Engineer: The target is a DUF4224 domain-containing protein from Dyella sp.: MIHDALITADELAQVTGYDQDAALKRALTQAGIRWFPGKNGRPWTTISLINAAGGLKVLAQNDDGLYQGNIL

The starting binder is an antibody Fv: VH: QVQLQQPGAELVKPGASVKMSCKASGYTISKYGMTWVKQRPGQGLEWIGDIFPEYDVLNYNEKFKSKATLTVDTSSSTAYMQLRSLTSEDSAVYYCARLDTGERGSIYVMDYWGQGTSVTVSS VL: DIVLTQSPVSLAVSLGQRATISCRASESVVNVLLKRLYWYQQKPGQAPKLLIYRVSTLESGIPARFSGSGSRTDFTLTIHPVEADDVATYYCQQGFVLPVTFGGGTKLEIK

Where do they meet?

Analyst: Mainly around the target's L6–T8 strand. Numbering sequentially along the heavy chain (HC) and light chain (LC), HC F52, Y55, I107 and Y108 gather around target A5, L6, T8 and W44. LC L33 and L34 cover target I7, V15 and I47, while LC R36 bonds to the target's L6 backbone and forms a salt bridge with E11. All structures and binding outcomes here are computed, not measured.

Engineer: Suppose HC Y108R is introduced. What happens to binding?

Analyst: It is predicted to weaken. The tyrosine lies against target A5 and hydrogen-bonds to the L6 backbone. The mutant has no reliable pose, but a flexible, charged arginine is plausibly a poor replacement for that ring.

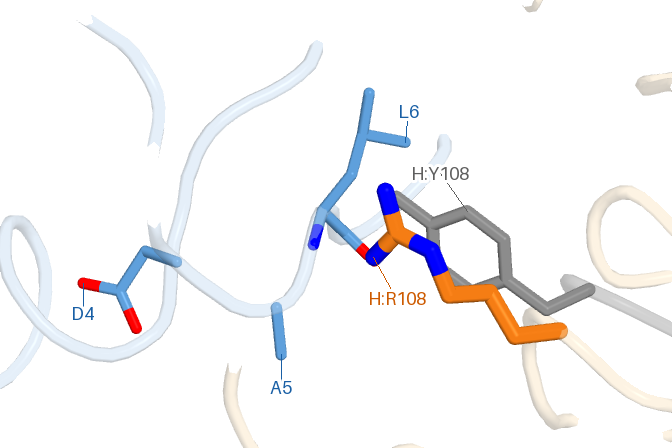
HC Y108R near target D4, A5 and L6, with the old side chain gray, the new one orange and target residues blue. These views use one predicted model apiece and draw its polar contacts as dashes; the text goes by what most predictions agree on, which may be fewer bonds.

Engineer: Does binding rise after HC Y55G + HC Y108K + LC N31S?

Analyst: No, predicted binding falls, and the placement becomes uncertain. Glycine removes the ring covering target L6, T8 and W44, lysine replaces the ring on A5, and serine shortens the side chain that bonds to the I71 backbone. Any of these could contribute.

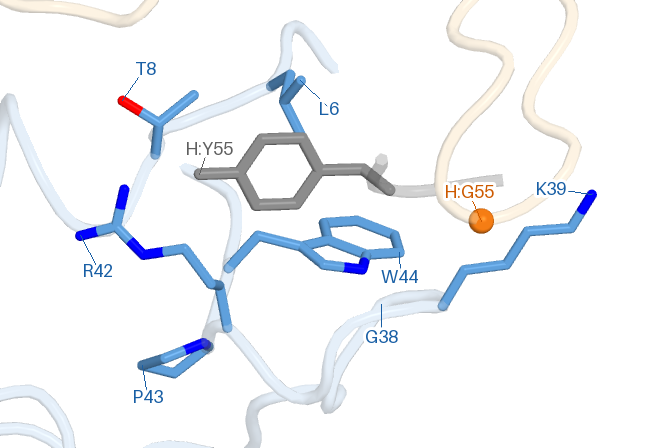
HC Y55G, overlaid on the earlier pose, near target L6, T8 and W44.

Engineer: What is your verdict on HC P53M + HC S106Y + LC R36L?

Analyst: Unfavourable in the prediction, with no dependable pose. HC P53 and S106 only graze target K39 and E11, respectively. Leucine cannot reproduce LC R36's bonds to target L6 and E11, making it a suspect, though its effect isn't isolated.

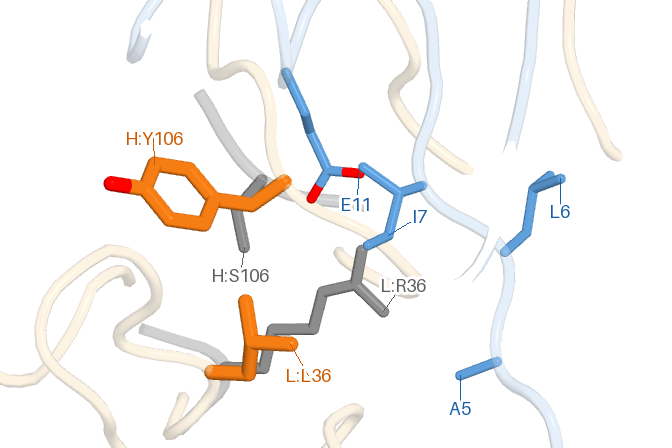
LC R36L and HC S106Y, overlaid on the earlier pose, near target L6, I7 and E11.

Engineer: What if we make HC P53G alone?

Analyst: Binding probably weakens. Proline only brushes target K39 and the mutant has no clear placement, so contacts don't explain this. Glycine may leave CDR-H2 too flexible.

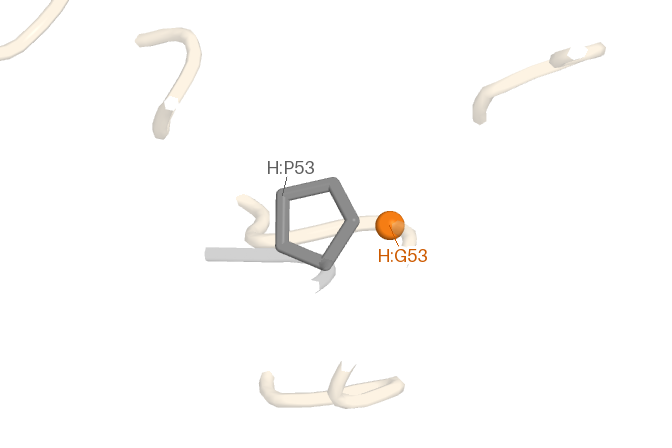
HC P53G, overlaid on the earlier pose, with no target residue close enough to draw.

Engineer: Does HC P53G + HC E54Q + HC I107F raise binding?

Analyst: No, it is expected to fall, again without a trustworthy pose. HC E54 pairs backbones with target K39, which glutamine could also do, while phenylalanine adds bulk where HC I107 meets target L6 and T8. Since HC P53G is unfavourable alone, I can't judge its companions.

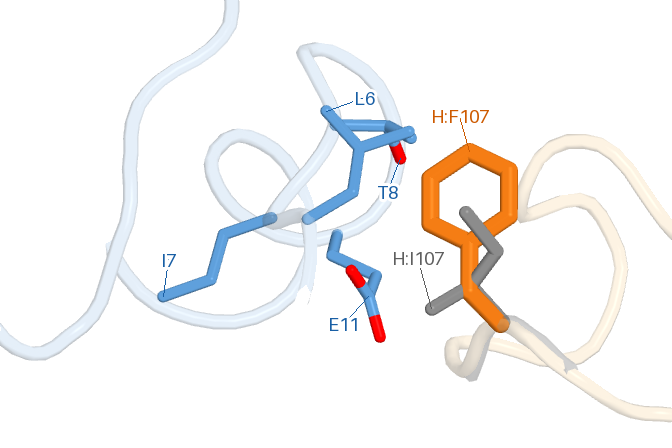
HC I107F, overlaid on the earlier pose, near target L6, T8 and E11.

Engineer: How do you rate HC Y55S + HC G102M + HC S106A?

Analyst: Unfavourable; modelled binding drops and the pose is unresolved. Serine gives up the ring on target L6, T8 and W44. Methionine may crowd the spot where HC G102 skims target T8, D10, E11 and Q14, and alanine removes a hydroxyl near E11. Their effects can't be separated.

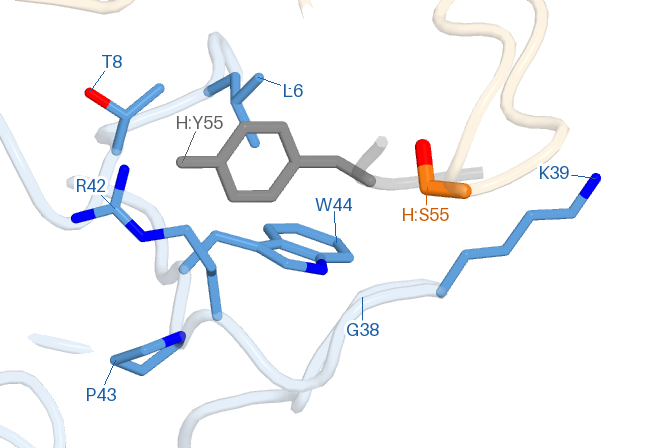
HC Y55S, overlaid on the earlier pose, near target L6, T8 and W44.

Engineer: Suppose we introduce HC P53Q + HC Y55H + HC Y108I.

Analyst: Binding would likely weaken. No convincing pose emerges, but two tyrosines at the target's L6 strand become smaller residues, which may cover it less well, and the loop loses its proline. The starting design remains the current lead.

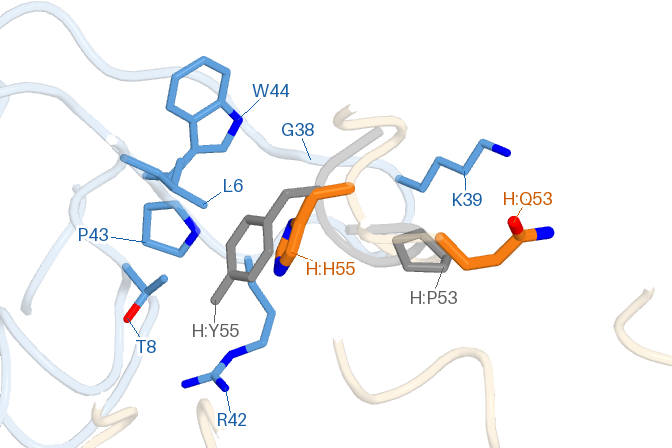
HC Y55H and HC P53Q, overlaid on the earlier pose, near target L6, K39 and W44.

Engineer: Does binding rise after HC I107V?

Analyst: Yes, it is predicted to rise. Isoleucine rests on target L6 and T8, whereas valine rests on T8 and E11. Losing one methyl group may let CDR-H3 settle closer to the target's E11 helix. This mutant becomes the current lead.

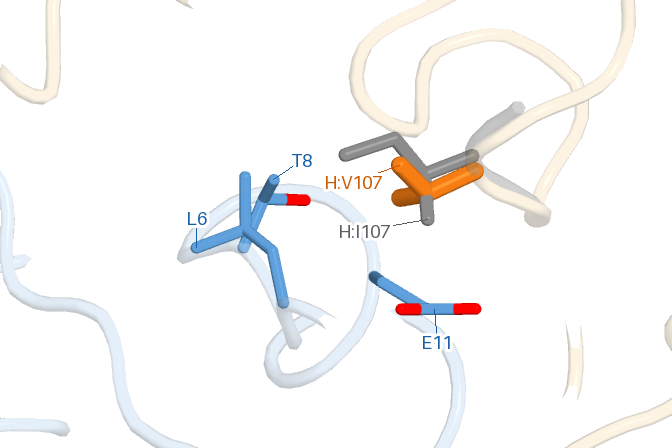
HC I107V near target L6, T8 and E11.

Engineer: What is your verdict on LC L33Y?

Analyst: Neutral; computed binding is about flat. In the current lead, leucine touches target V15 and L56, while tyrosine keeps only V15. LC V32 also loses target L56, and HC E103 loses a backbone bond to Q14. The contacts don't show what offsets those losses, and leucine stays.

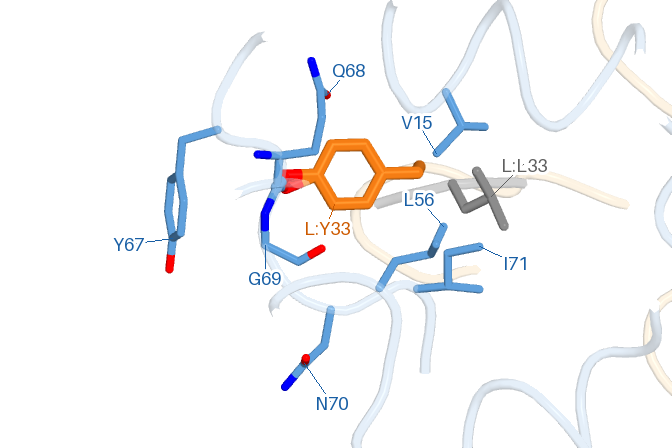
LC L33Y near target V15, L56 and Y67.

Engineer: What would HC N59R do?

Analyst: It would likely improve binding. Asparagine has no stable contact, but the longer arginine lies along target H3 and hydrogen-bonds to the I2 and D4 backbone. Its guanidinium group suits exposed carbonyls in that loop. HC G102 also gains a backbone bond to target Q14, although LC V32 and L33 lose L56. The substitution joins the current lead.

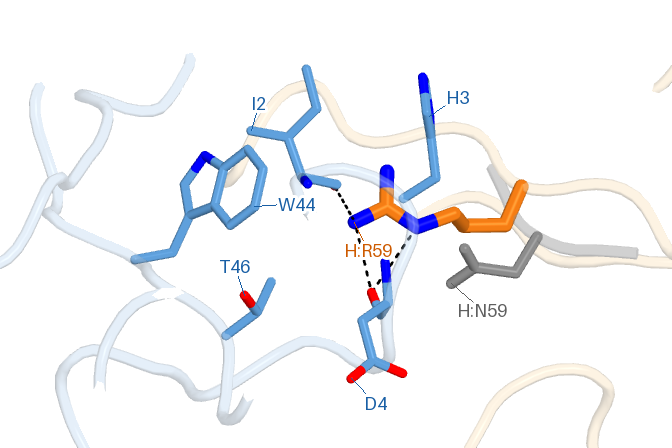
HC N59R near target I2, H3 and D4.

Engineer: Does HC G105T increase binding?

Analyst: Yes, predicted binding increases. Glycine hardly reaches target E11 and Q14, whereas threonine hydrogen-bonds to Q14, a natural partner for a small polar side chain. LC N31 also picks up target L72. The threonine is carried forward.

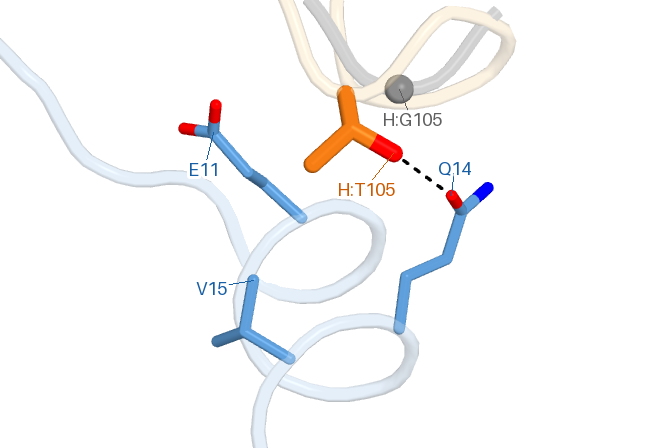
HC G105T near target E11, Q14 and V15.

Engineer: How do you judge HC E103K + HC V109L + LC V32E?

Analyst: Favourable; modelled binding goes up. HC E103 only grazes target Q14, but lysine forms a salt bridge with D10, a sensible match for this acidic helix. HC Y55 trades its bond to the target's A9 backbone for bonds to D10 and R42. HC 109 makes no lasting contact either way, and LC 32 just shifts from brushing target N70 to G69. No substitution is isolated, and all three enter the current lead.

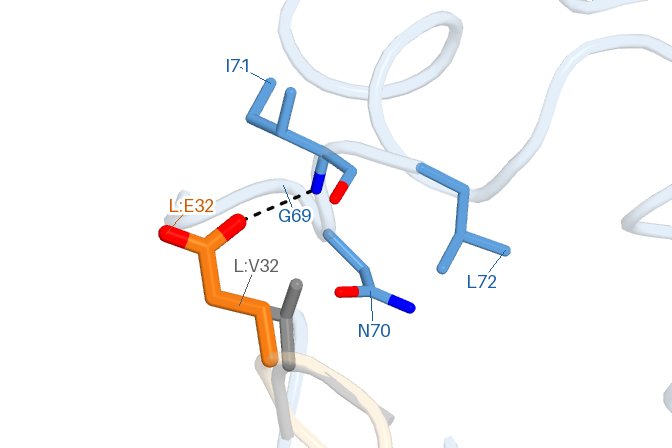
LC V32E near target G69, N70, I71 and L72.

Engineer: Suppose HC G102S comes next. What happens?

Analyst: Binding probably weakens. Glycine skims target T8, D10, E11 and Q14, while serine skims only D10 and Q14. HC T105 gains contact with target E11, but HC Y55 drops its D10 and R42 bonds and returns to A9. Even a small side chain may disturb the loop's fit here, so glycine stays.

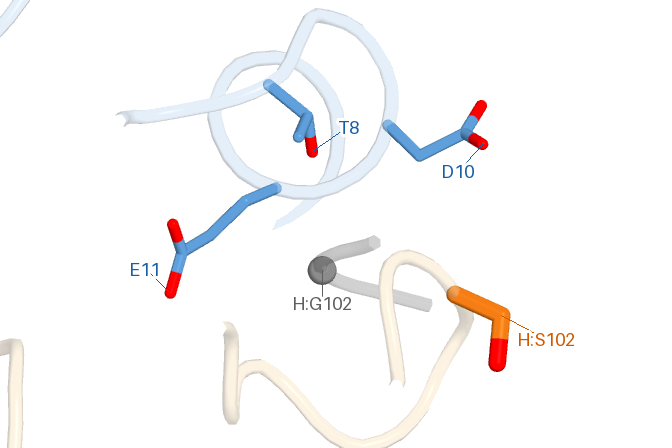
HC G102S near target T8, D10 and E11.

Engineer: Does binding rise after HC R59L?

Analyst: No, it is predicted to fall sharply. Leucine only brushes target I2, losing arginine's backbone bonds to I2 and D4 and its contact with H3. HC Y55 again swaps target D10 and R42 for A9, and HC V107 gains T8. Together with the asparagine result, this suggests the position needs both reach and hydrogen-bond donors.

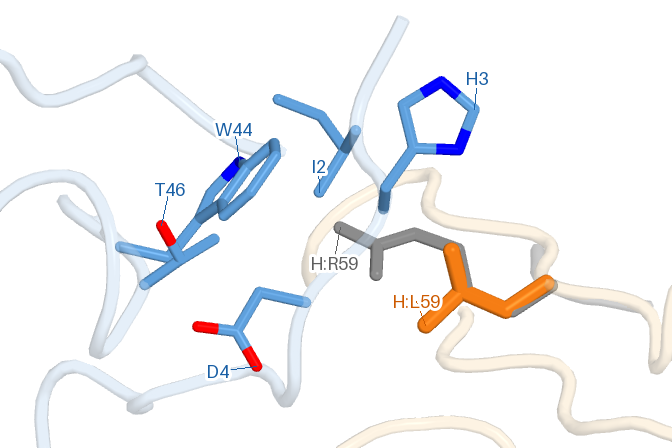
HC R59L near target I2, H3 and D4.

Engineer: Your verdict on HC V107M + LC N31I + LC L34R?

Analyst: Strongly unfavourable in the prediction, with no credible pose. LC L34 nestles against target I7, E11 and I47, where arginine could bury a charge among hydrophobic side chains. Methionine lengthens HC V107, which sits against target E11, and isoleucine replaces LC N31 beside L72. The blame can't be divided, and none is kept.

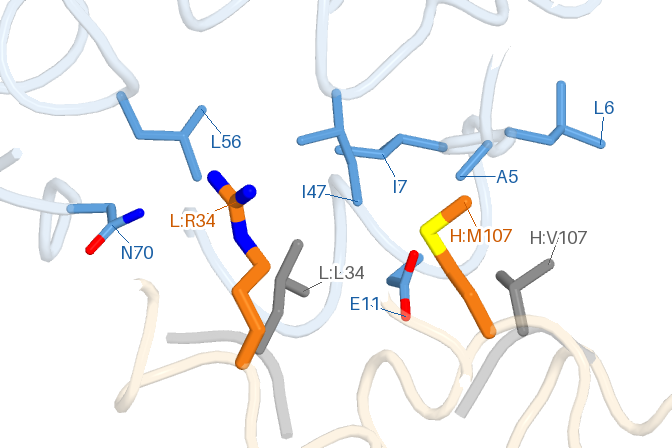
LC L34R and HC V107M, overlaid on the earlier pose, near target I7, E11 and I47.

Engineer: What if HC Y108R goes into the current lead?

Analyst: Predicted binding weakens greatly, and the placement is lost. Tyrosine here covers target A5 and L6 and bonds to the L6 backbone. The gains elsewhere apparently can't make up for that ring.

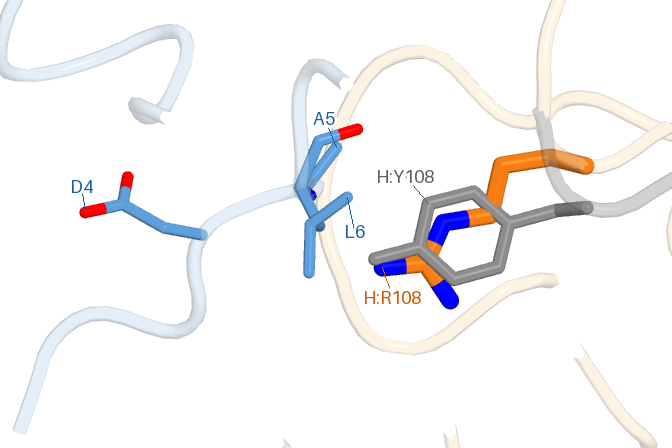
HC Y108R near target D4, A5 and L6.

Engineer: Does HC F52Y + HC P53Y + LC L33Y raise binding?

Analyst: Yes, computed binding rises. HC Y52 keeps target L6 and adds T8, and HC Y53 lies against K39, which proline only grazes. LC 33 moves from target V15 and N70 to the hydrophobic V15, I50 and L56. HC D56 gains a salt bridge with target K39, HC R59 a bond to the H3 backbone, and HC Y55 one to the A9 backbone. However, target D10 loses its side-chain bond to HC Y55 and its salt bridge with HC K103.

Broader aromatic packing may explain the gain, but LC L33Y alone is neutral in an earlier background, so no single tyrosine gets the credit. All three are kept.

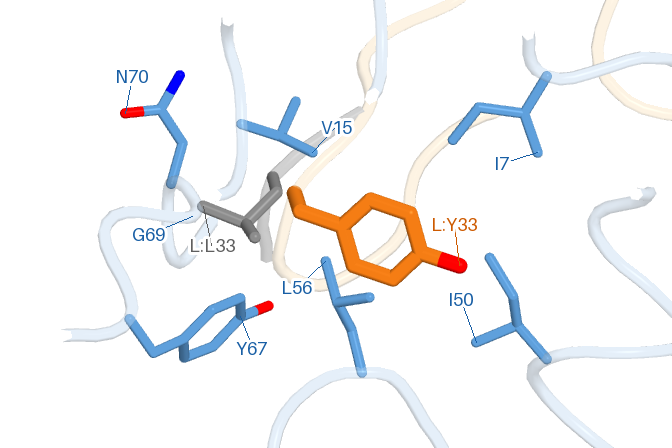
LC L33Y near target V15, I50 and L56.

Engineer: Which design is best overall?

Analyst: That last mutant, with HC F52Y + P53Y + N59R + E103K + G105T + I107V + V109L and LC V32E + L33Y. It has a confidently modelled interface and is predicted to bind far better than the start: VH: QVQLQQPGAELVKPGASVKMSCKASGYTISKYGMTWVKQRPGQGLEWIGDIYYEYDVLRYNEKFKSKATLTVDTSSSTAYMQLRSLTSEDSAVYYCARLDTGKRTSVYLMDYWGQGTSVTVSS VL: DIVLTQSPVSLAVSLGQRATISCRASESVVNEYLKRLYWYQQKPGQAPKLLIYRVSTLESGIPARFSGSGSRTDFTLTIHPVEADDVATYYCQQGFVLPVTFGGGTKLEIK

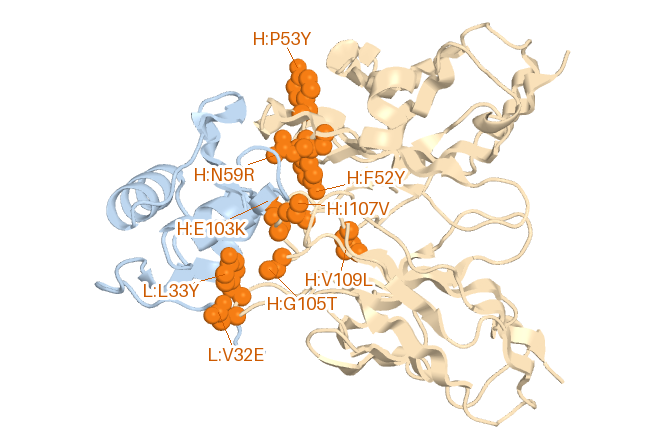
The whole final complex, with the target pale blue, the binder pale orange and side chains that differ from the start as orange spheres.

Engineer: So what does this target want from a binder?

Analyst: The predictions favour aromatic cover and backbone hydrogen bonds along the target's L6–T8 strand, supplied by HC Y108, Y55 and Y52 and supported by LC R36, which also pairs with target E11. They favour a long hydrogen-bond donor, HC R59, for the target's I2–D4 loop. Near the target's D10–Q14 stretch, they prefer compact residues: HC G102, V107 and T105, although the threonine's bond to Q14 doesn't persist in the final model. LC L34 and Y33 provide hydrophobic cover for target I7, V15, I47, I50 and L56.

They argue against arginine at HC 108, leucine at HC 59, glycine at HC 53 and serine at HC 102. Replacing HC Y55, LC L34 or LC R36 also looks risky, though that evidence comes only from combined substitutions.